# Nanobody mutations at the surface of a sulfur relay protein

A helical aspartate stands out at this site on the target, a bacterial TusE/DsrC/DsvC family sulfur relay protein: it takes both a salt bridge and a hydrogen bond from the starting nanobody. All structures and binding effects described here are computed predictions, and none has been measured.

Target sequence: MPTLEHNGSSFEVDEDGFLLKGDDFNADWVDYVKGVEGISEMTDEHQKVIDALQEYYKKNGIAPMVRILSKTTGFPLKRIYELFPSGPGKGACKMAGLPKPTGCV

Starting nanobody: QLQLVESGGGLVQAGGSMRLSCAASGSISIYTMGWHRQAPGKQRELVAAIRNDKTTYDDSVKGRFTISRDNTKNTVYLQMNSLKVEDTAVYYCARAGFSSSGSYYWGQGTQVTVSS

Co-folded model of the target and the binder:
């Protein structure tokens, strides 16, 4: 599987660019995905989405459905796409270090 | 709701050592974590920060204090060596948000008192 490097950190990724090793999850991963998404600045709204995804995954073992993510964050789906142009799966879940989602793609 | 809980503070003689711990209720690996302190009558000041494995220290503690983290335990540490009376303060753990406008999460603080 491909290995990428960003800011001195190395990451193993799957064929869709999702992080394979949770122990590698760090701030350089977030910075890498920020660049891929074309996000100019990370904001408290981005933080809220990422924290909500991580909390849900910790409790449930899977990523939330987009409707659940929208309700939990209070952001409509349109706003989530504005924050993460590739959407809640390929954008937000990837940045949050979650495995490739099966339920919210 | 993220919670940060400091422990390990107390009374120590000058020249001594002490290790502070900060247990987080959520992930810390993607954030800048820091230790701040507030001495009586002074403003809270940054002591040390860590982002990934990159560390920053205030000049007054450089060479004496070491910040570290264990992402699997969501815990941040401050190892304090060669303590001075001037290090007496309440020490706070902090998680910086993504925004520069300051969505910090703070712990309750732990008292460190260095006696001569």
């Amino acid at each position: 599987m491909p290995t990428l490097e960003h800011n001195g950190s190395s990451f193993e990724v799957d064929e869709d660019g999702f992080l394979l090793k949770g122990d590698d999850f760090n701030a350089d991963w977030v910075d890498y995905v920020k660049g891929v998404e074309g996000i100019s600045e990370m904001t408290d709204e981005h933080q809220k989405v990422i924290d909500a995804l991580q909390e849900y995954y910790k409790k449930n073992g899977i990523a939330p459905m987009v409707r659940i993510l929208s309700k939990t964050t209070g952001f409509p789906l349109k706003r989530i796409y504005e924050l993460f142009p590739s959407g809640p799966g390929k954008g937000a879940c990837k940045m949050a270090g979650l495995p490739k989602p099966t339920g919210c793609v | 709701q993220l919670q940060l809980v400091e422990s390990g503070g107390g009374l120590v003689q000058a020249g001594g050592s002490m290790r502070l711990s900060c247990a987080a209720s959520g992930s810390i690996s993607i954030y800048t974590m820091g230790w701040h302190r507030q001495a009586p009558g002074k403003q809270r000041e940054l002591v040390a920060a860590i982002r990934n494995d990159k560390t920053t220290y205030d000049d007054s503690v450089k060479g004496r204090f070491t910040i570290s983290r264990d992402n699997t335990k969501n815990t941040v540490y401050l190892q304090m060596n060669s303590l001075k009376v001037e290090d007496t303060a309440v020490y706070y753990c902090a998680r910086a948000g993504f925004s520069s406008s300051g969505s910090y999460y703070w712990g309750q603080g732990t008292q460190v008192t260095v006696s001569s």

Numbering is sequential along each chain and follows no antibody scheme. The aspartate, target D51, pairs with binder R95 and Y31. In the binder's CDR1, I30 rests against target F25, N26 and V30. In CDR2, R51 and N52 reach the target stretch from N26 to D31, while F98 in CDR3 lies on target M42, H46 and Q47. Each variant mutates the best nanobody so far, called the reference, and is compared with it.

## 1. S29D + F98M

S29D + F98M is far inferior by the score. In the reference, binder S29 hydrogen-bonds to the backbone of target F25, and binder F98 supplies an aromatic packing surface. The variant has no reliably predicted pose, so the effects of the new charge and the flexible methionine remain unresolved.

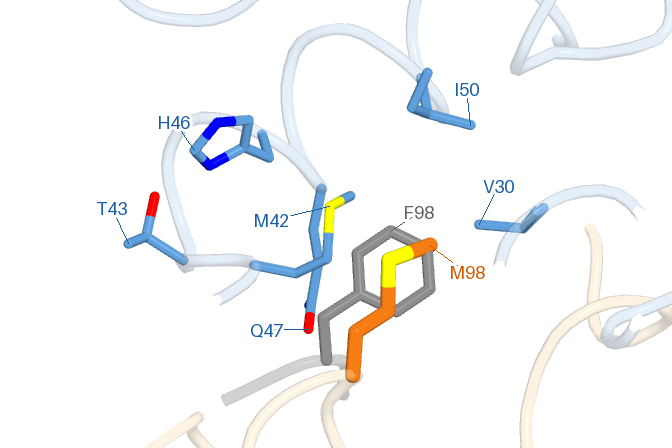
F98M beside target M42, H46 and Q47, with the old side chain gray, the new one orange and target residues blue. In every panel, a dashed line is a polar contact in that particular model; the text counts only contacts that most of the models share.

## 2. S103R

S103R leaves the score essentially unchanged and is not kept. Serine and arginine alike only graze target D44 from CDR3, so the added positive charge yields no salt bridge.

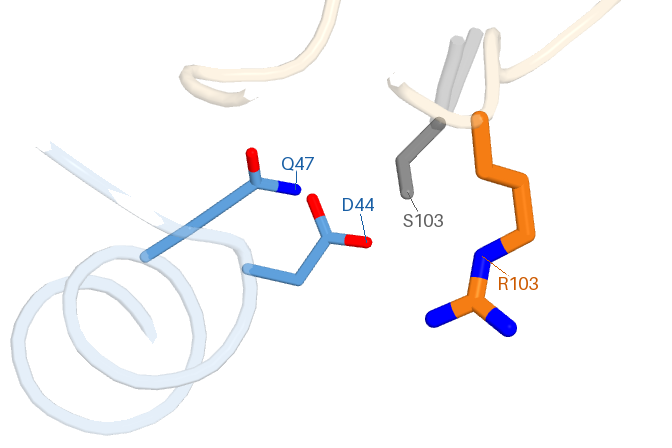
S103R with target D44 and Q47.

## 3. R95Y + G97R + S99K

By the score, R95Y + G97R + S99K is greatly inferior. It removes the arginine paired with target D51 and puts long cationic side chains where small CDR3 residues skim target M42, D44 and Q47. No dependable pose emerges, and either the lost charge pair or crowding could be responsible.

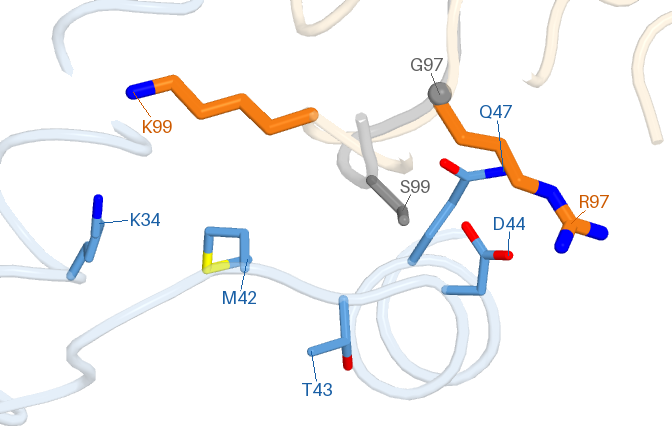
S99K and G97R, overlaid on the reference pose, with target M42, D44 and Q47.

## 4. S29Y + I30V

S29Y + I30V scores as markedly inferior. A bulky ring replaces the serine bonded to the backbone of target F25, and the side chain resting on target F25 and V30 loses a carbon. Either could spoil the fit of CDR1, but the variant's placement is too uncertain to tell.

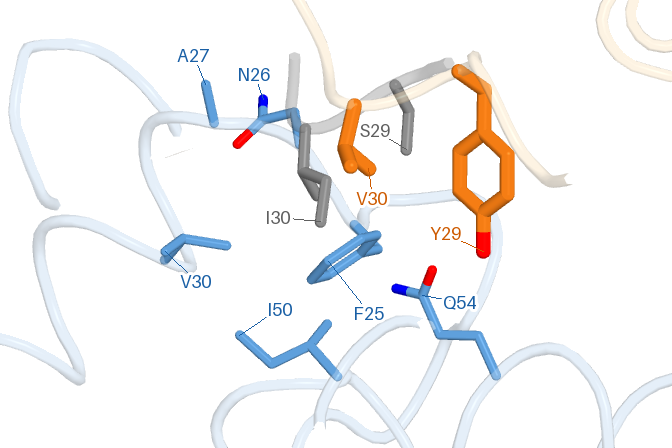
I30V and S29Y near target F25, N26 and V30.

## 5. I30L + N52S + D53S

The score places I30L + N52S + D53S far below the reference. Binder N52 originally hydrogen-bonds to target D28 and the A27 backbone, which a shorter serine may not reach. Leucine reshapes the packing side chain at binder position 30, while binder D53 has no persistent contact to lose. Without a trustworthy pose, the cause stays open.

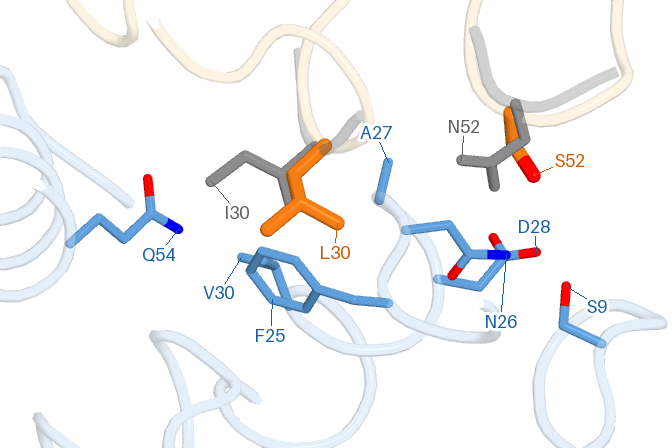
I30L and N52S, overlaid on the reference pose, with target F25, N26, A27 and D28.

## 6. Y31L + S99K

Y31L + S99K is inferior by a wide margin. Binder Y31 lies against target Q47 and hydrogen-bonds to target D51, a bond that leucine's side chain cannot make. That loss is a plausible cause, although the pose is unresolved and the lysine may also contribute.

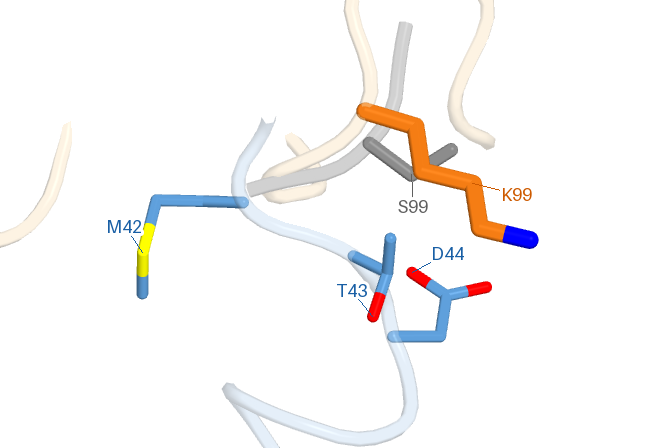
S99K, overlaid on the reference pose, with target M42, T43 and D44.

## 7. G97R + S99N

G97R + S99N proves far inferior by the score. The original residues only brush target Q47, M42 and D44, yet the variant finds no convincing pose even with binder R95 and Y31 intact. This part of CDR3 may have little room for larger side chains.

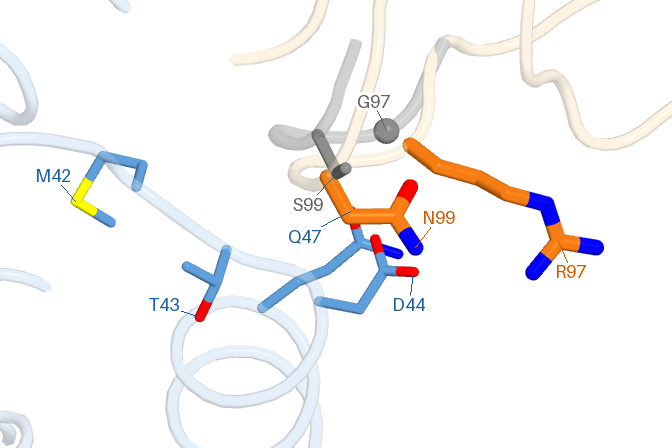
S99N and G97R, overlaid on the reference pose, with target M42, D44 and Q47.

## 8. G102S

G102S scores about level with the reference and is not adopted. The new CDR3 serine hydrogen-bonds to target D44, where glycine has no lasting contact, but the bond brings no evident gain in predicted binding.

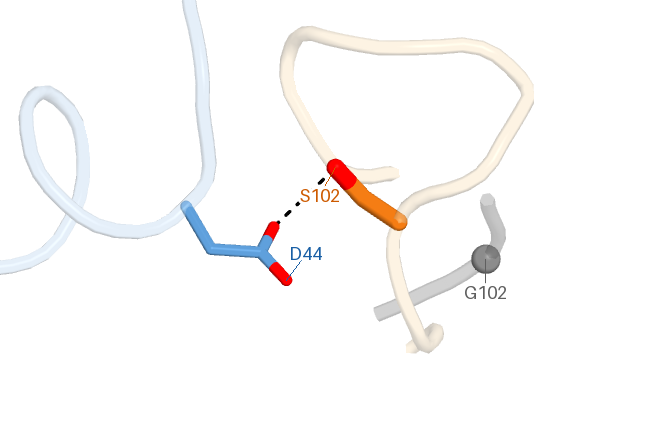
G102S with target D44.

## 9. S29V + F98L + S101K

S29V + F98L + S101K is superior by the score and becomes the reference. Binder V29 trades a hydrogen bond for packing against target F25, a suitable partner for a nonpolar side chain. Binder L98 gives up target H46 but still lies on M42 and Q47, keeping its backbone bond to the latter. Binder K101 just reaches target E41. No single mutation can be credited.

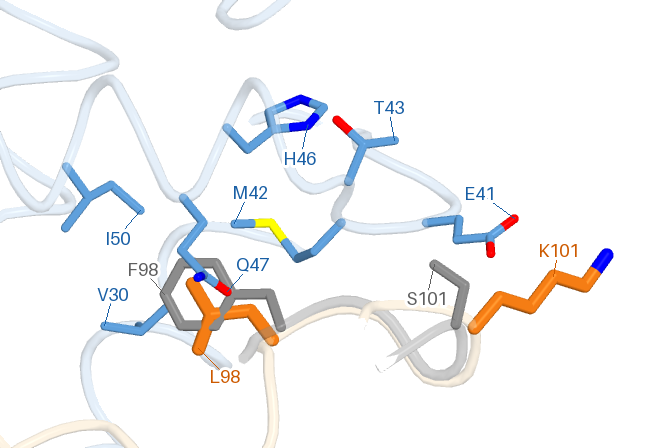
F98L and S101K with target E41, M42, H46 and Q47.

## 10. G102E + Y105F

The score rates G102E + Y105F inferior. Binder position 102 loses its faint contact with target D44, possibly because the two carboxylates repel. Position 105 skims target Q47 with or without its hydroxyl, though its share in the outcome is unknown.

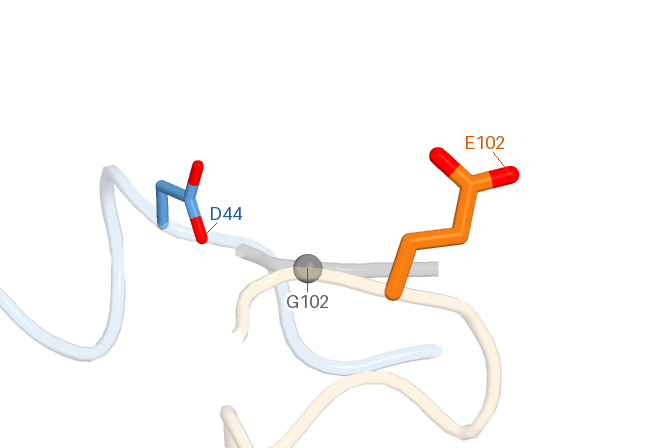
G102E with target D44.

## 11. S27T + S99G

S27T + S99G gives a superior score, and both mutations are carried forward. Binder T27 lightly touches target D51 as well as Q54. Binder G99 loses the serine's hydrogen bond to the backbone of target M42, while the backbone of neighbouring S100 gains one to target E41. Glycine may let the loop settle differently, but its effect is not isolated.

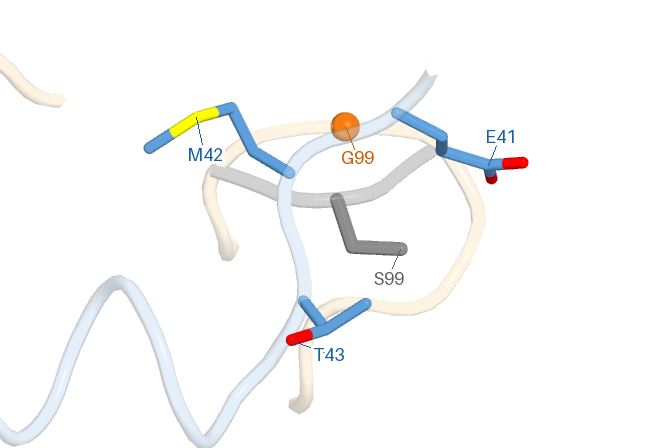
S99G with target E41, M42 and T43.

## 12. T27S + L98F + K101S

T27S + L98F + K101S is strongly inferior by the score. Binder position 101 loses its packing and backbone bond with target E41, and binder S100 loses its bond there too. Binder S27 no longer reaches target D51. New contacts, from binder F98 to target I50 and from binder R51 to target D31, do not compensate. The looser hold on target E41 is one possible explanation.

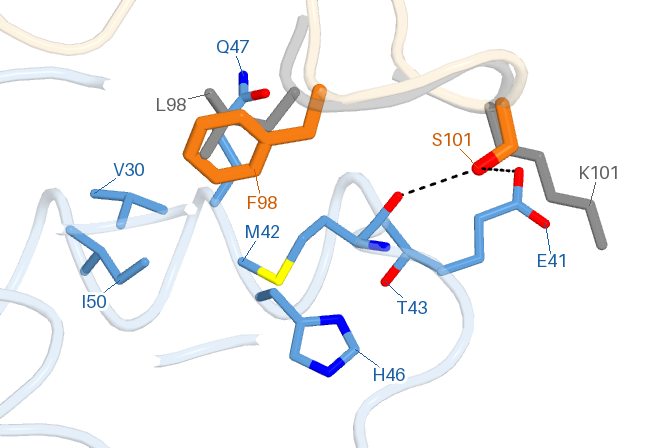
L98F and K101S with target E41, M42, Q47 and I50.

## 13. K101E + S103T

K101E + S103T roughly ties with the reference, which stays in place. Binder T103 preserves the serine's backbone and side-chain bonds to target D44. Binder E101 retains only a glancing contact with target E41, suggesting that neither the lysine's charge nor its contacts are essential.

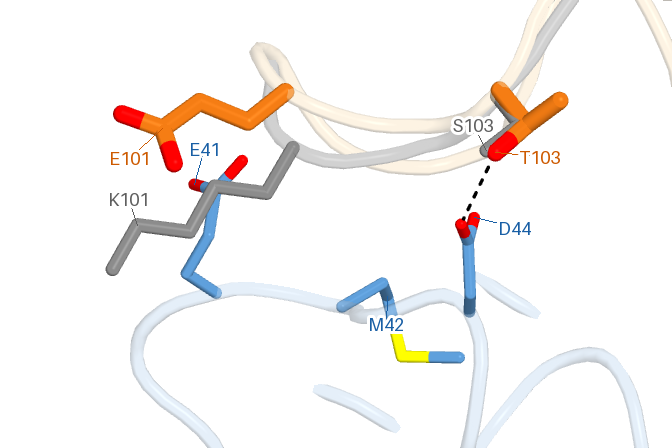
S103T and K101E with target E41, M42 and D44.

## 14. G97D

G97D alone is far inferior by the score. Where glycine grazes target Q47, aspartate brings a negative charge close to target D44. Binder S103 loses its bonds to D44, and a salt bridge gained between binder R51 and target D31 does not offset this. Repulsion probably contributes, but the variants with arginine here also fare badly, so size or backbone freedom may matter too.

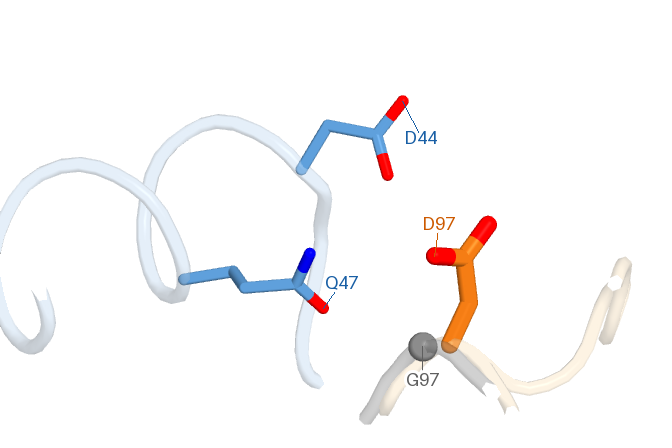
G97D with target D44 and Q47.

## 15. G102S

G102S is superior by the score on this reference and is retained. Glycine only skims target D44, whereas serine hydrogen-bonds to target Q47 and the M42 backbone. The same mutation is neutral in variant 8, where it bonds to target D44, so the intervening mutations probably position its hydroxyl more usefully.

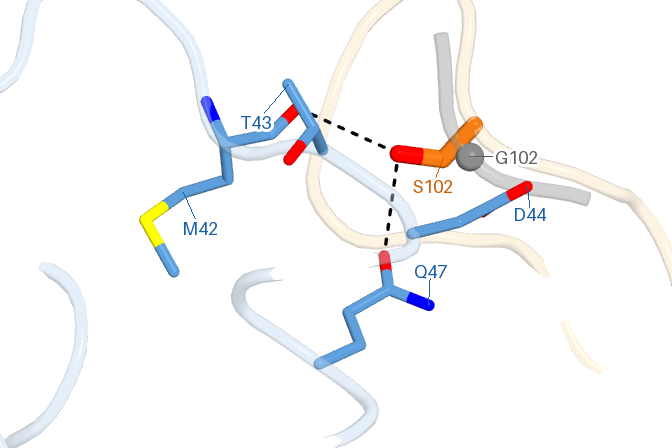
G102S with target M42, T43, D44 and Q47.

## 16. V29A + K54R

V29A + K54R comes out inferior by the score. Valine's packing on target F25 dwindles to light contacts with alanine, although binder I30 gains contact with target N26. Binder position 54 has no stable target contact in either form, making the smaller side chain at 29 the likelier cause.

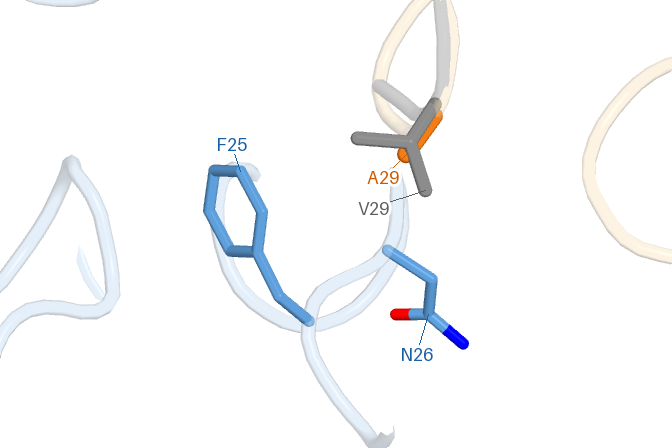
V29A with target F25 and N26.

## What the target wants from a binder

The best design is variant 15, which carries S27T + S29V + F98L + S99G + S101K + G102S. It is far superior to the start by the score, and its interface is predicted with confidence.

Final nanobody: QLQLVESGGGLVQAGGSMRLSCAASGTIVIYTMGWHRQAPGKQRELVAAIRNDKTTYDDSVKGRFTISRDNTKNTVYLQMNSLKVEDTAVYYCARAGLGSKSSYYWGQGTQVTVSS

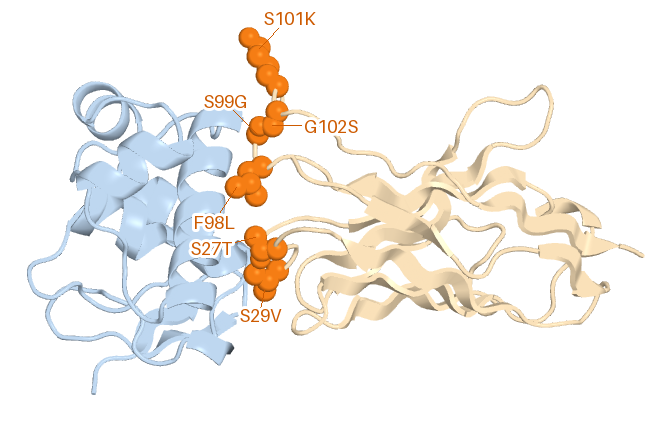
The final complex, with the target pale blue, the binder pale orange and side chains that differ from the start as orange spheres.

The predictions favor medium-sized aliphatic side chains on the target's nonpolar patches: binder V29 and I30 against target F25, and binder L98 against target M42 and neighbouring Q47. They also favor designs that keep the polar anchors, with binder Y31 and R95 on target D51 and binder N52 and R51 on target D28, although none of these is tested alone. Binder T27 adds packing on target D51.

Along CDR3, the predictions favor glycine at 97 and 99, followed by small hydroxyl side chains. Binder S100 bonds to target E41, binder S102 to target M42 and Q47, and serine or threonine at 103 to target D44.

They disfavor larger residues at binder positions 97 and 99, carboxylates at 97 and 102 near target D44, and alanine, aspartate or tyrosine at 29. Of these, only G97D is tested in isolation. Although the site is acidic, added positive charge does not reliably improve predicted binding, and close fit with well-placed hydrogen bonds appears to count for more.